Mutating a nanobody against a Chloroflexota DUF971 protein

The target is a DUF971 domain-containing protein from Chloroflexota: MGHKPTGIKANRSARTLTITWDDGHISEYSFAGLRAICPCVECKGGHENMGTPADPRLVREAHNPDLNLQQIQQVGGYAIQFMWSDGHWAGIYTWEYLRQACPCEVCATDD

The starting nanobody, numbered sequentially rather than by an antibody scheme: QVQLQESGGGLVQAGGSLRLSCTTSGFTSNYTIISWFRQAPGEEREFVGAINWRGNYTDYADSVKGRFTISRDNAKNTFYLQMNSLKTEDTAVYYCAAVDFYIGGRPTESDFDYWGQGTQVTVSS

Structure prediction before any mutation:
Amino acid sequence: MGHKPTGIKANRSARTLTITWDDGHISEYSFAGLRAICPCVECKGGHENMGTPADPRLVREAHNPDLNLQQIQQVGGYAIQFMWSDGHWAGIYTWEYLRQACPCEVCATDD
Amino acid sequence: QVQLQESGGGLVQAGGSLRLSCTTSGFTSNYTIISWFRQAPGEEREFVGAINWRGNYTDYADSVKGRFTISRDNAKNTFYLQMNSLKTEDTAVYYCAAVDFYIGGRPTESDFDYWGQGTQVTVSS
Repeated sequence: MGHKPTGIKANRSARTLTITWDDGHISEYSFAGLRAICPCVECKGGHENMGTPADPRLVREAHNPDLNLQQIQQVGGYAIQFMWSDGHWAGIYTWEYLRQACPCEVCATDD
Repeated sequence: QVQLQESGGGLVQAGGSLRLSCTTSGFTSNYTIISWFRQAPGEEREFVGAINWRGNYTDYADSVKGRFTISRDNAKNTFYLQMNSLKTEDTAVYYCAAVDFYIGGRPTESDFDYWGQGTQVTVSS
């Protein structure tokens, strides 16, 4: 069963994105982490890697202090797209992808 | 740097009107939400209303619907709270608050990352 967000907010000062899910769970992603797990074909390293799940360790460990978020765009009812300050925008992050990549200690230890 | 500053508070008789201003800087997103909250002495801070950056979404607490209107200026750097038909129970410190990017239902107080200093509104009988 997939979860749906009930709220999404970004804070450009803290450089984080926070998703509140329909089960009450709250996920917080650094912008660096989101950029590191970009699901587009270029960032996945080829078509054979498309659809692979994100590694939550990349979300926790990513370091990219100059990266900021310029815009967010909803994609239908199933995903979001980010425009990053480095010019990258091709990734379509589904809710399933984002929830699977949640970096919080509870999600990491309960895998 | 993101900044918010309220102005326009003061003393007004019941039944009167007052317009508060919230001057903003550093916001650039169509997903920005600007909101007004108020806090009476001894009470918790309560939601008054919200507007998005475009001005095409507004939301109001039931207690103020039909009396208060949130709007923005053409330059997009100042947001207003027009308060009509004021009642003594509207007496409070009024705060402007903002969240940079927000998608969802009505935001709660904890969703707002930026807050002004507040402006006092006193409604006398």

All structures and binding effects here are computed, not measured.

Step 1 makes Gly26→Val, Tyr31→Trp and Gly104→Arg in the nanobody. Predicted engagement is reduced relative to the starting design, which remains the template, meaning the best design so far. There, the Gly26 backbone hydrogen-bonds to target Arg12, while Tyr31 and Gly104 only graze the surface. The mutant cannot be placed reliably, so crowding by the larger side chains is only a guess.

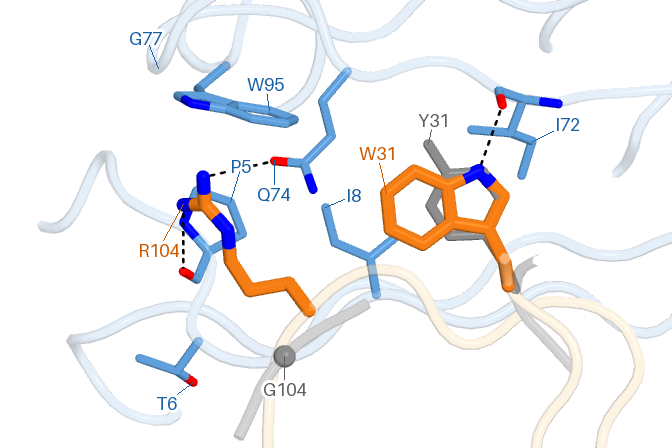
Gly104→Arg and Tyr31→Trp near target Thr6, Ile8, Ile72 and Gln74, with old side chains gray, new ones orange and target residues blue. The close-ups each come from a single predicted structure, whose polar contacts are dashed; some don't hold up in repeat predictions, and the text doesn't count them.

Applied to the template in step 2, Gly26→Asp, Ile103→His and Gly104→Gln strongly disfavor predicted binding and are dropped. Ile103, in CDR3, pairs its backbone with target Ile8 and rests against target Gln74. The more polar histidine may fit poorly there, but the mutant's arrangement is uncertain and both glycines change too.

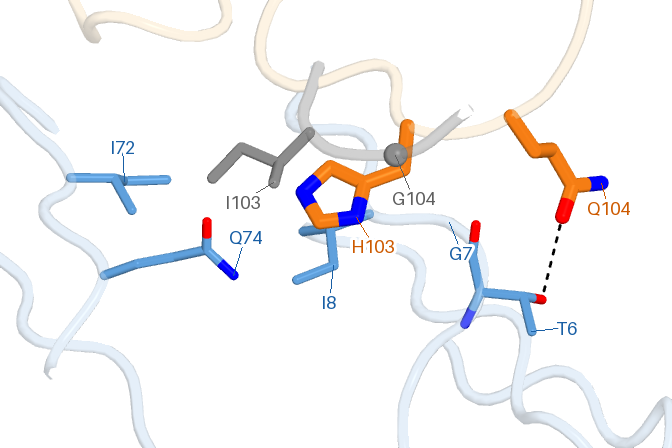
Ile103→His and Gly104→Gln beside target Thr6, Ile8 and Gln74.

Engineered into the template in step 3, Phe101→Ile and Asp111→Leu tighten predicted binding, and both carry forward. Ile101 keeps phenylalanine's backbone hydrogen bond to target Ala10 and its packing against target Ala10, Arg12 and Ile72, giving up Gln71. Asp111 hardly reaches target Lys9, whereas Leu111 lies against it and hydrogen-bonds to it through the backbone. Lysine's long hydrocarbon stem plausibly suits leucine. Nanobody Tyr31 and Ile103 also settle onto target Ile72, while Gly26 loses its bond. Neither mutation can take the credit alone.

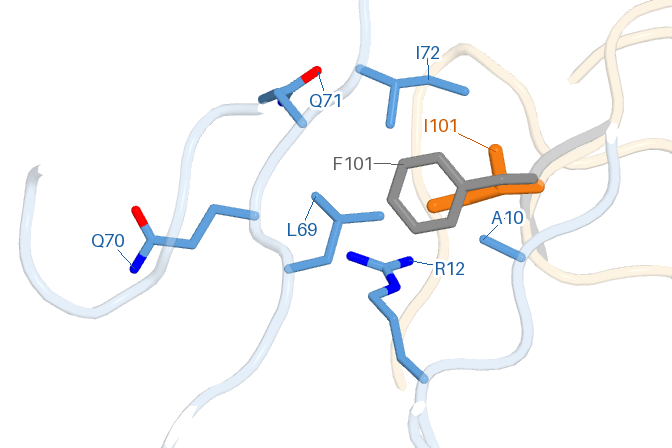
Phe101→Ile among target Ala10, Arg12, Leu69 and Ile72.

With Ile101→Leu and Leu111→Asp applied in step 4, binding is expected to be greatly reduced, and the template stands. No dependable complex emerges. Restoring aspartate presumably sacrifices the packing against target Lys9, and leucine, branched differently from isoleucine, may sit less well between target Ala10 and Ile72.

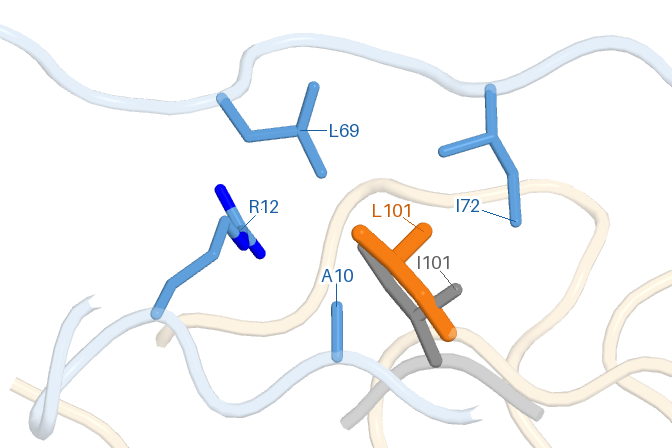
Ile101→Leu with target Ala10, Arg12, Leu69 and Ile72.

Step 5 tries Asp100→Ile and Ile101→Pro, and predicted engagement falls far below the template's. Asp100 forms a salt bridge with target Arg12 and hydrogen-bonds to its backbone, neither of which an isoleucine side chain can do. Proline lacks an amide hydrogen and could disrupt pairing with target Ala10. Both explanations are inferences, since the mutant has no trustworthy placement.

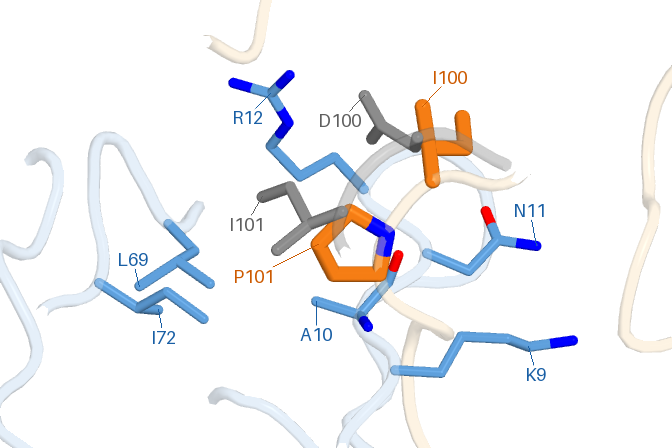
Asp100→Ile and Ile101→Pro laid onto the template's pose, near target Ala10, Arg12 and Ile72.

In step 6, Tyr102→Val and Ile103→Arg heavily disfavor modelled binding, leaving the complex unresolved. Template Tyr102 lies along target Gly7, Ile8 and Lys9, a stretch valine is probably too small to cover. Arginine, meanwhile, brings a long, charged side chain to where Ile103 meets target Ile72 and Gln74. Neither is kept.

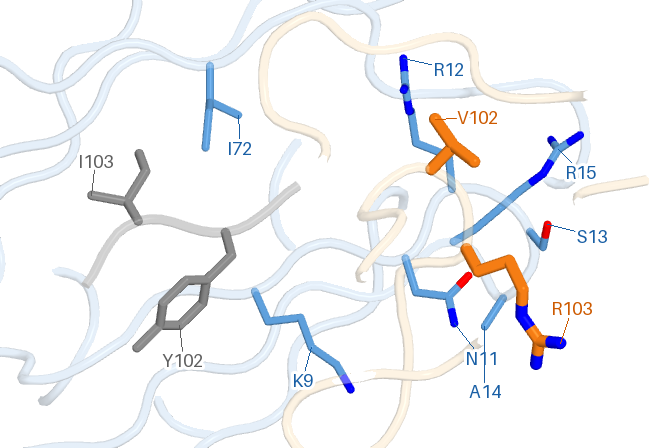
Tyr102→Val and Ile103→Arg overlaid on the template's pose, with target Lys9, Asn11, Arg12 and Ile72.

Built into the template in step 7, Asp100→Glu roughly preserves predicted binding and is not adopted. Glutamate keeps the salt bridge to target Arg12 and trades the hydrogen bond to its backbone for packing, while nanobody Ile101 loses touch with that arginine. The charge seems to matter more than the exact reach.

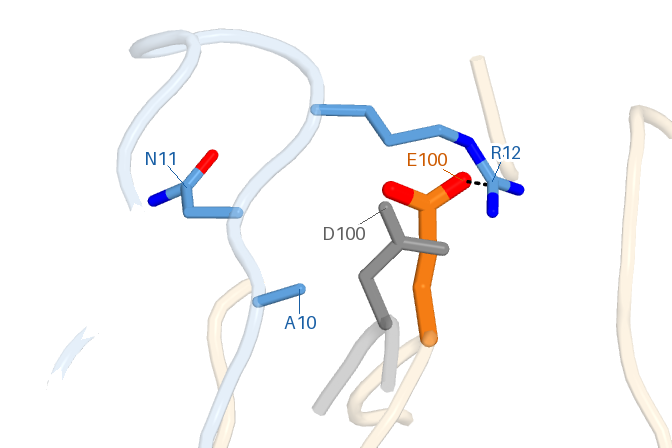
Asp100→Glu next to target Ala10, Asn11 and Arg12.

With Phe27→Ile, Gly104→Arg and Asp113→Ser applied in step 8, expected binding drops sharply, so the template is unchanged. Phe27 has no lasting target contact and Gly104 very little, but Asp113 makes a salt bridge with target Lys9 and a hydrogen bond with target Asn11. Losing that carboxylate is a reasonable suspect, though there is no reliable mutant structure and Arg104 also features in the setback of step 1.

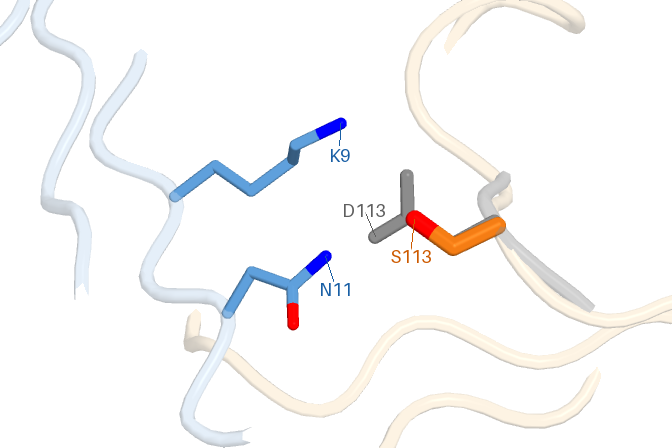
Asp113→Ser superimposed on the template's pose, beside target Lys9 and Asn11.

Step 9 pairs Ile101→Glu with Gly104→Ile, and computed engagement is far lower than the template's. The nanobody finds no convincing position. Glutamate would put a charge against nonpolar target Ala10 and Ile72, a cost that nearby Arg12 may not repay, and the added bulk at nanobody position 104 could contribute.

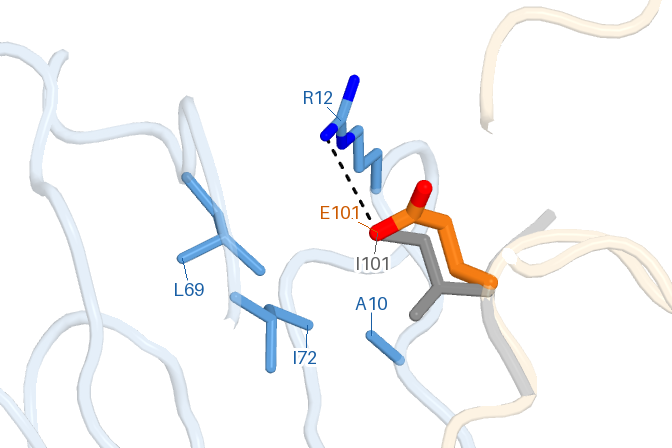
Ile101→Glu amid target Ala10, Arg12, Leu69 and Ile72.

Applied alone in step 10, Gly104→Leu is predicted to be about binding-neutral, so glycine stays. Where glycine only brushes the surface, leucine contacts target Pro5, Thr6 and Ile8 and pairs with the Ile8 backbone. Other contacts appear too, but nanobody Ile101 leaves target Ile72, Tyr102 leaves target Lys9, and Asp113 loses its bond to target Asn11. Gains and losses apparently cancel, which also shows that bulk at 104 is not harmful in itself.

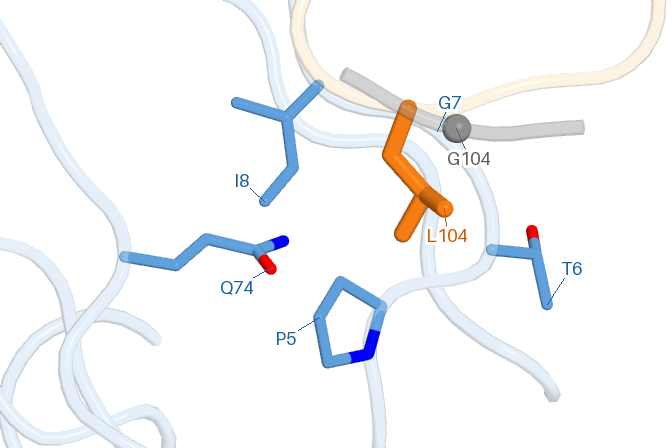
Gly104→Leu alongside target Pro5, Thr6, Gly7 and Ile8.

Engineered in at step 11, Arg54→Ser and Ser110→Arg leave modelled binding much the same and are not carried forward. Nanobody position 54, in CDR2, makes no persistent contact with either side chain, and position 110 only skims target Lys9 before and after. Both probably lie too far out for their charge to count.

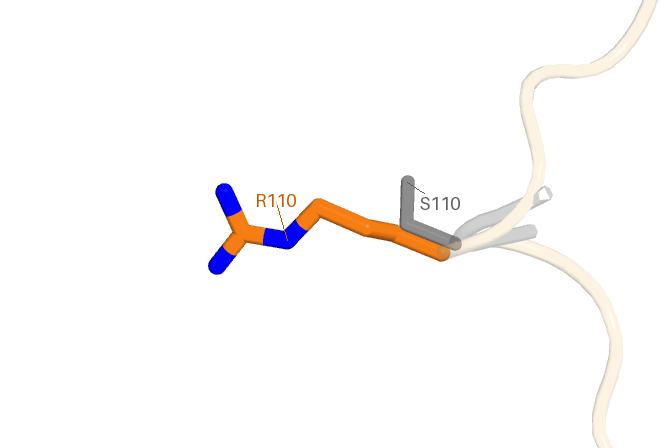
Ser110→Arg, with no target residue close enough to draw.

With Tyr102→Phe, Asp113→Gly and Tyr114→Val in step 12, binding is predicted to be much weaker, and the set is discarded. No clear bound arrangement results. Phenylalanine retains the ring that covers the target strand, so the likelier costs are the Asp113 links to target Lys9 and Asn11 and the Tyr114 hydrogen bond to target Ser13.

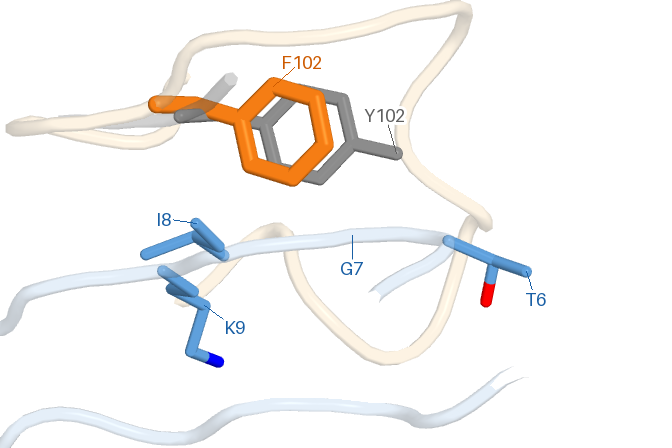
Tyr102→Phe mapped onto the template's pose, along target Gly7, Ile8 and Lys9.

Step 13 combines Phe27→Asn with Asp100→Leu, and predicted engagement is reduced relative to the template. Position 27 stays off the interface, while Leu100 loses aspartate's hold on target Arg12. Nanobody Ile103 also slips from target Gln74, and Tyr114 from target Ser13. Alongside the tolerated glutamate, this suggests that position 100 needs an acid.

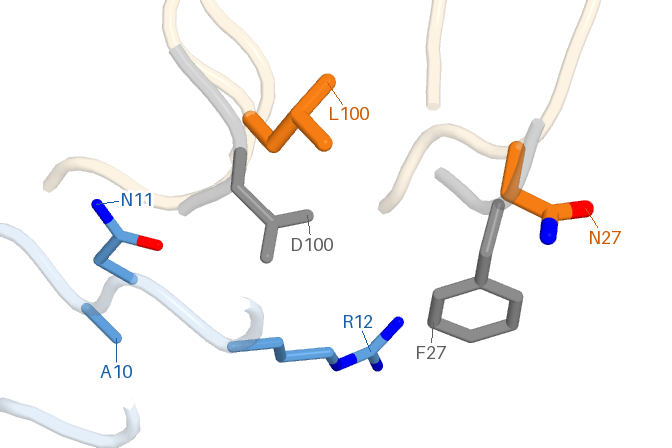
Asp100→Leu and Phe27→Asn, shown with target Ala10, Asn11 and Arg12.

Applied to the template in step 14, Asn30→Ser, Val99→Ile and Phe112→Leu favor predicted binding, and all are kept. Ile99 leans on target Lys9 just as valine does, and nanobody positions 30 and 112 make no stable contact before or after. The contacts do not explain this gain.

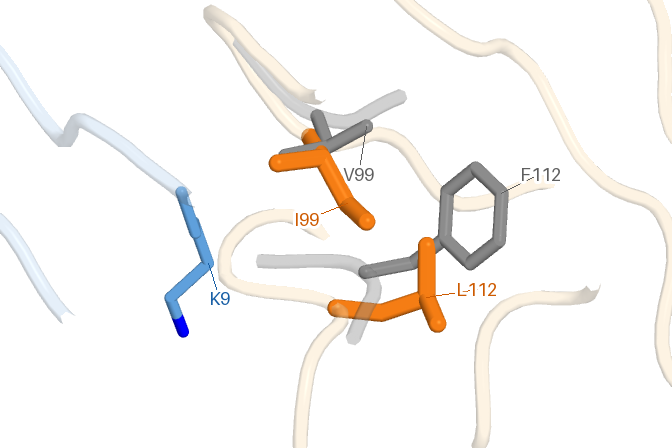
Val99→Ile and Phe112→Leu, shown with target Lys9.

Engineered into that new template in step 15, Tyr31→Lys tightens computed binding and carries forward. Lysine keeps tyrosine's packing against target Ile72 and adds a hydrogen bond to its backbone, while nanobody Leu111 picks up target Thr20. A flexible carbon chain ending in an amine seems well suited to lying along the isoleucine and reaching its carbonyl.

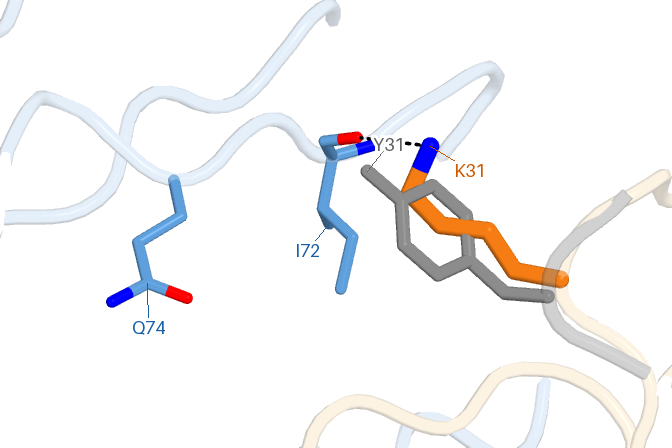
Tyr31→Lys beside target Ile72 and Gln74.

With Ile101→Pro and Leu111→Asn applied in step 16, expected binding is greatly reduced, and the complex cannot be modelled with confidence. Proline again threatens the backbone pairing with target Ala10, and polar asparagine is probably a poor substitute for leucine against target Lys9 and Thr20.

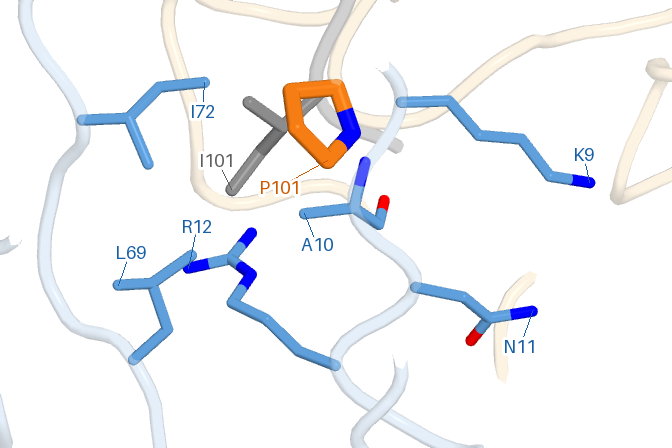
Ile101→Pro placed on the template's pose, near target Ala10, Arg12 and Ile72.

The best design overall comes from step 15 and carries Asn30→Ser, Tyr31→Lys, Val99→Ile, Phe101→Ile, Asp111→Leu and Phe112→Leu. It is predicted to bind far better than the start, with a confidently modelled interface.

Its sequence is: QVQLQESGGGLVQAGGSLRLSCTTSGFTSSKTIISWFRQAPGEEREFVGAINWRGNYTDYADSVKGRFTISRDNAKNTFYLQMNSLKTEDTAVYYCAAIDIYIGGRPTESLLDYWGQGTQVTVSS

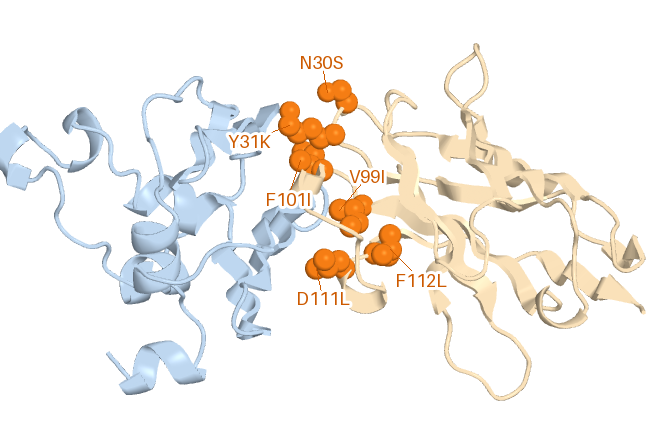
The whole final complex, with the target pale blue, the nanobody pale orange and side chains that differ from the start as orange spheres.

The predictions favor a CDR3 that runs along the target's strand, with the backbones of Ile101, Ile103 and Gly105 paired to target Ala10, Ile8 and Thr6, respectively. Isoleucines at 101 and 103 cover target Ile72, Lys31 reaches its backbone, and aromatic Tyr102 lies over the strand. Target Lys9 is best met by aliphatic side chains at 99 and 111 plus Asp113, target Arg12 by either acid at 100, and target Asn11 and Ser13 by hydrogen bonds from Tyr114. Though the evidence comes from combined mutations, the predictions argue against proline or leucine at 101, charged or polar residues at 101 and 103, polar replacements for Leu111, and removing the acid at 100 or 113.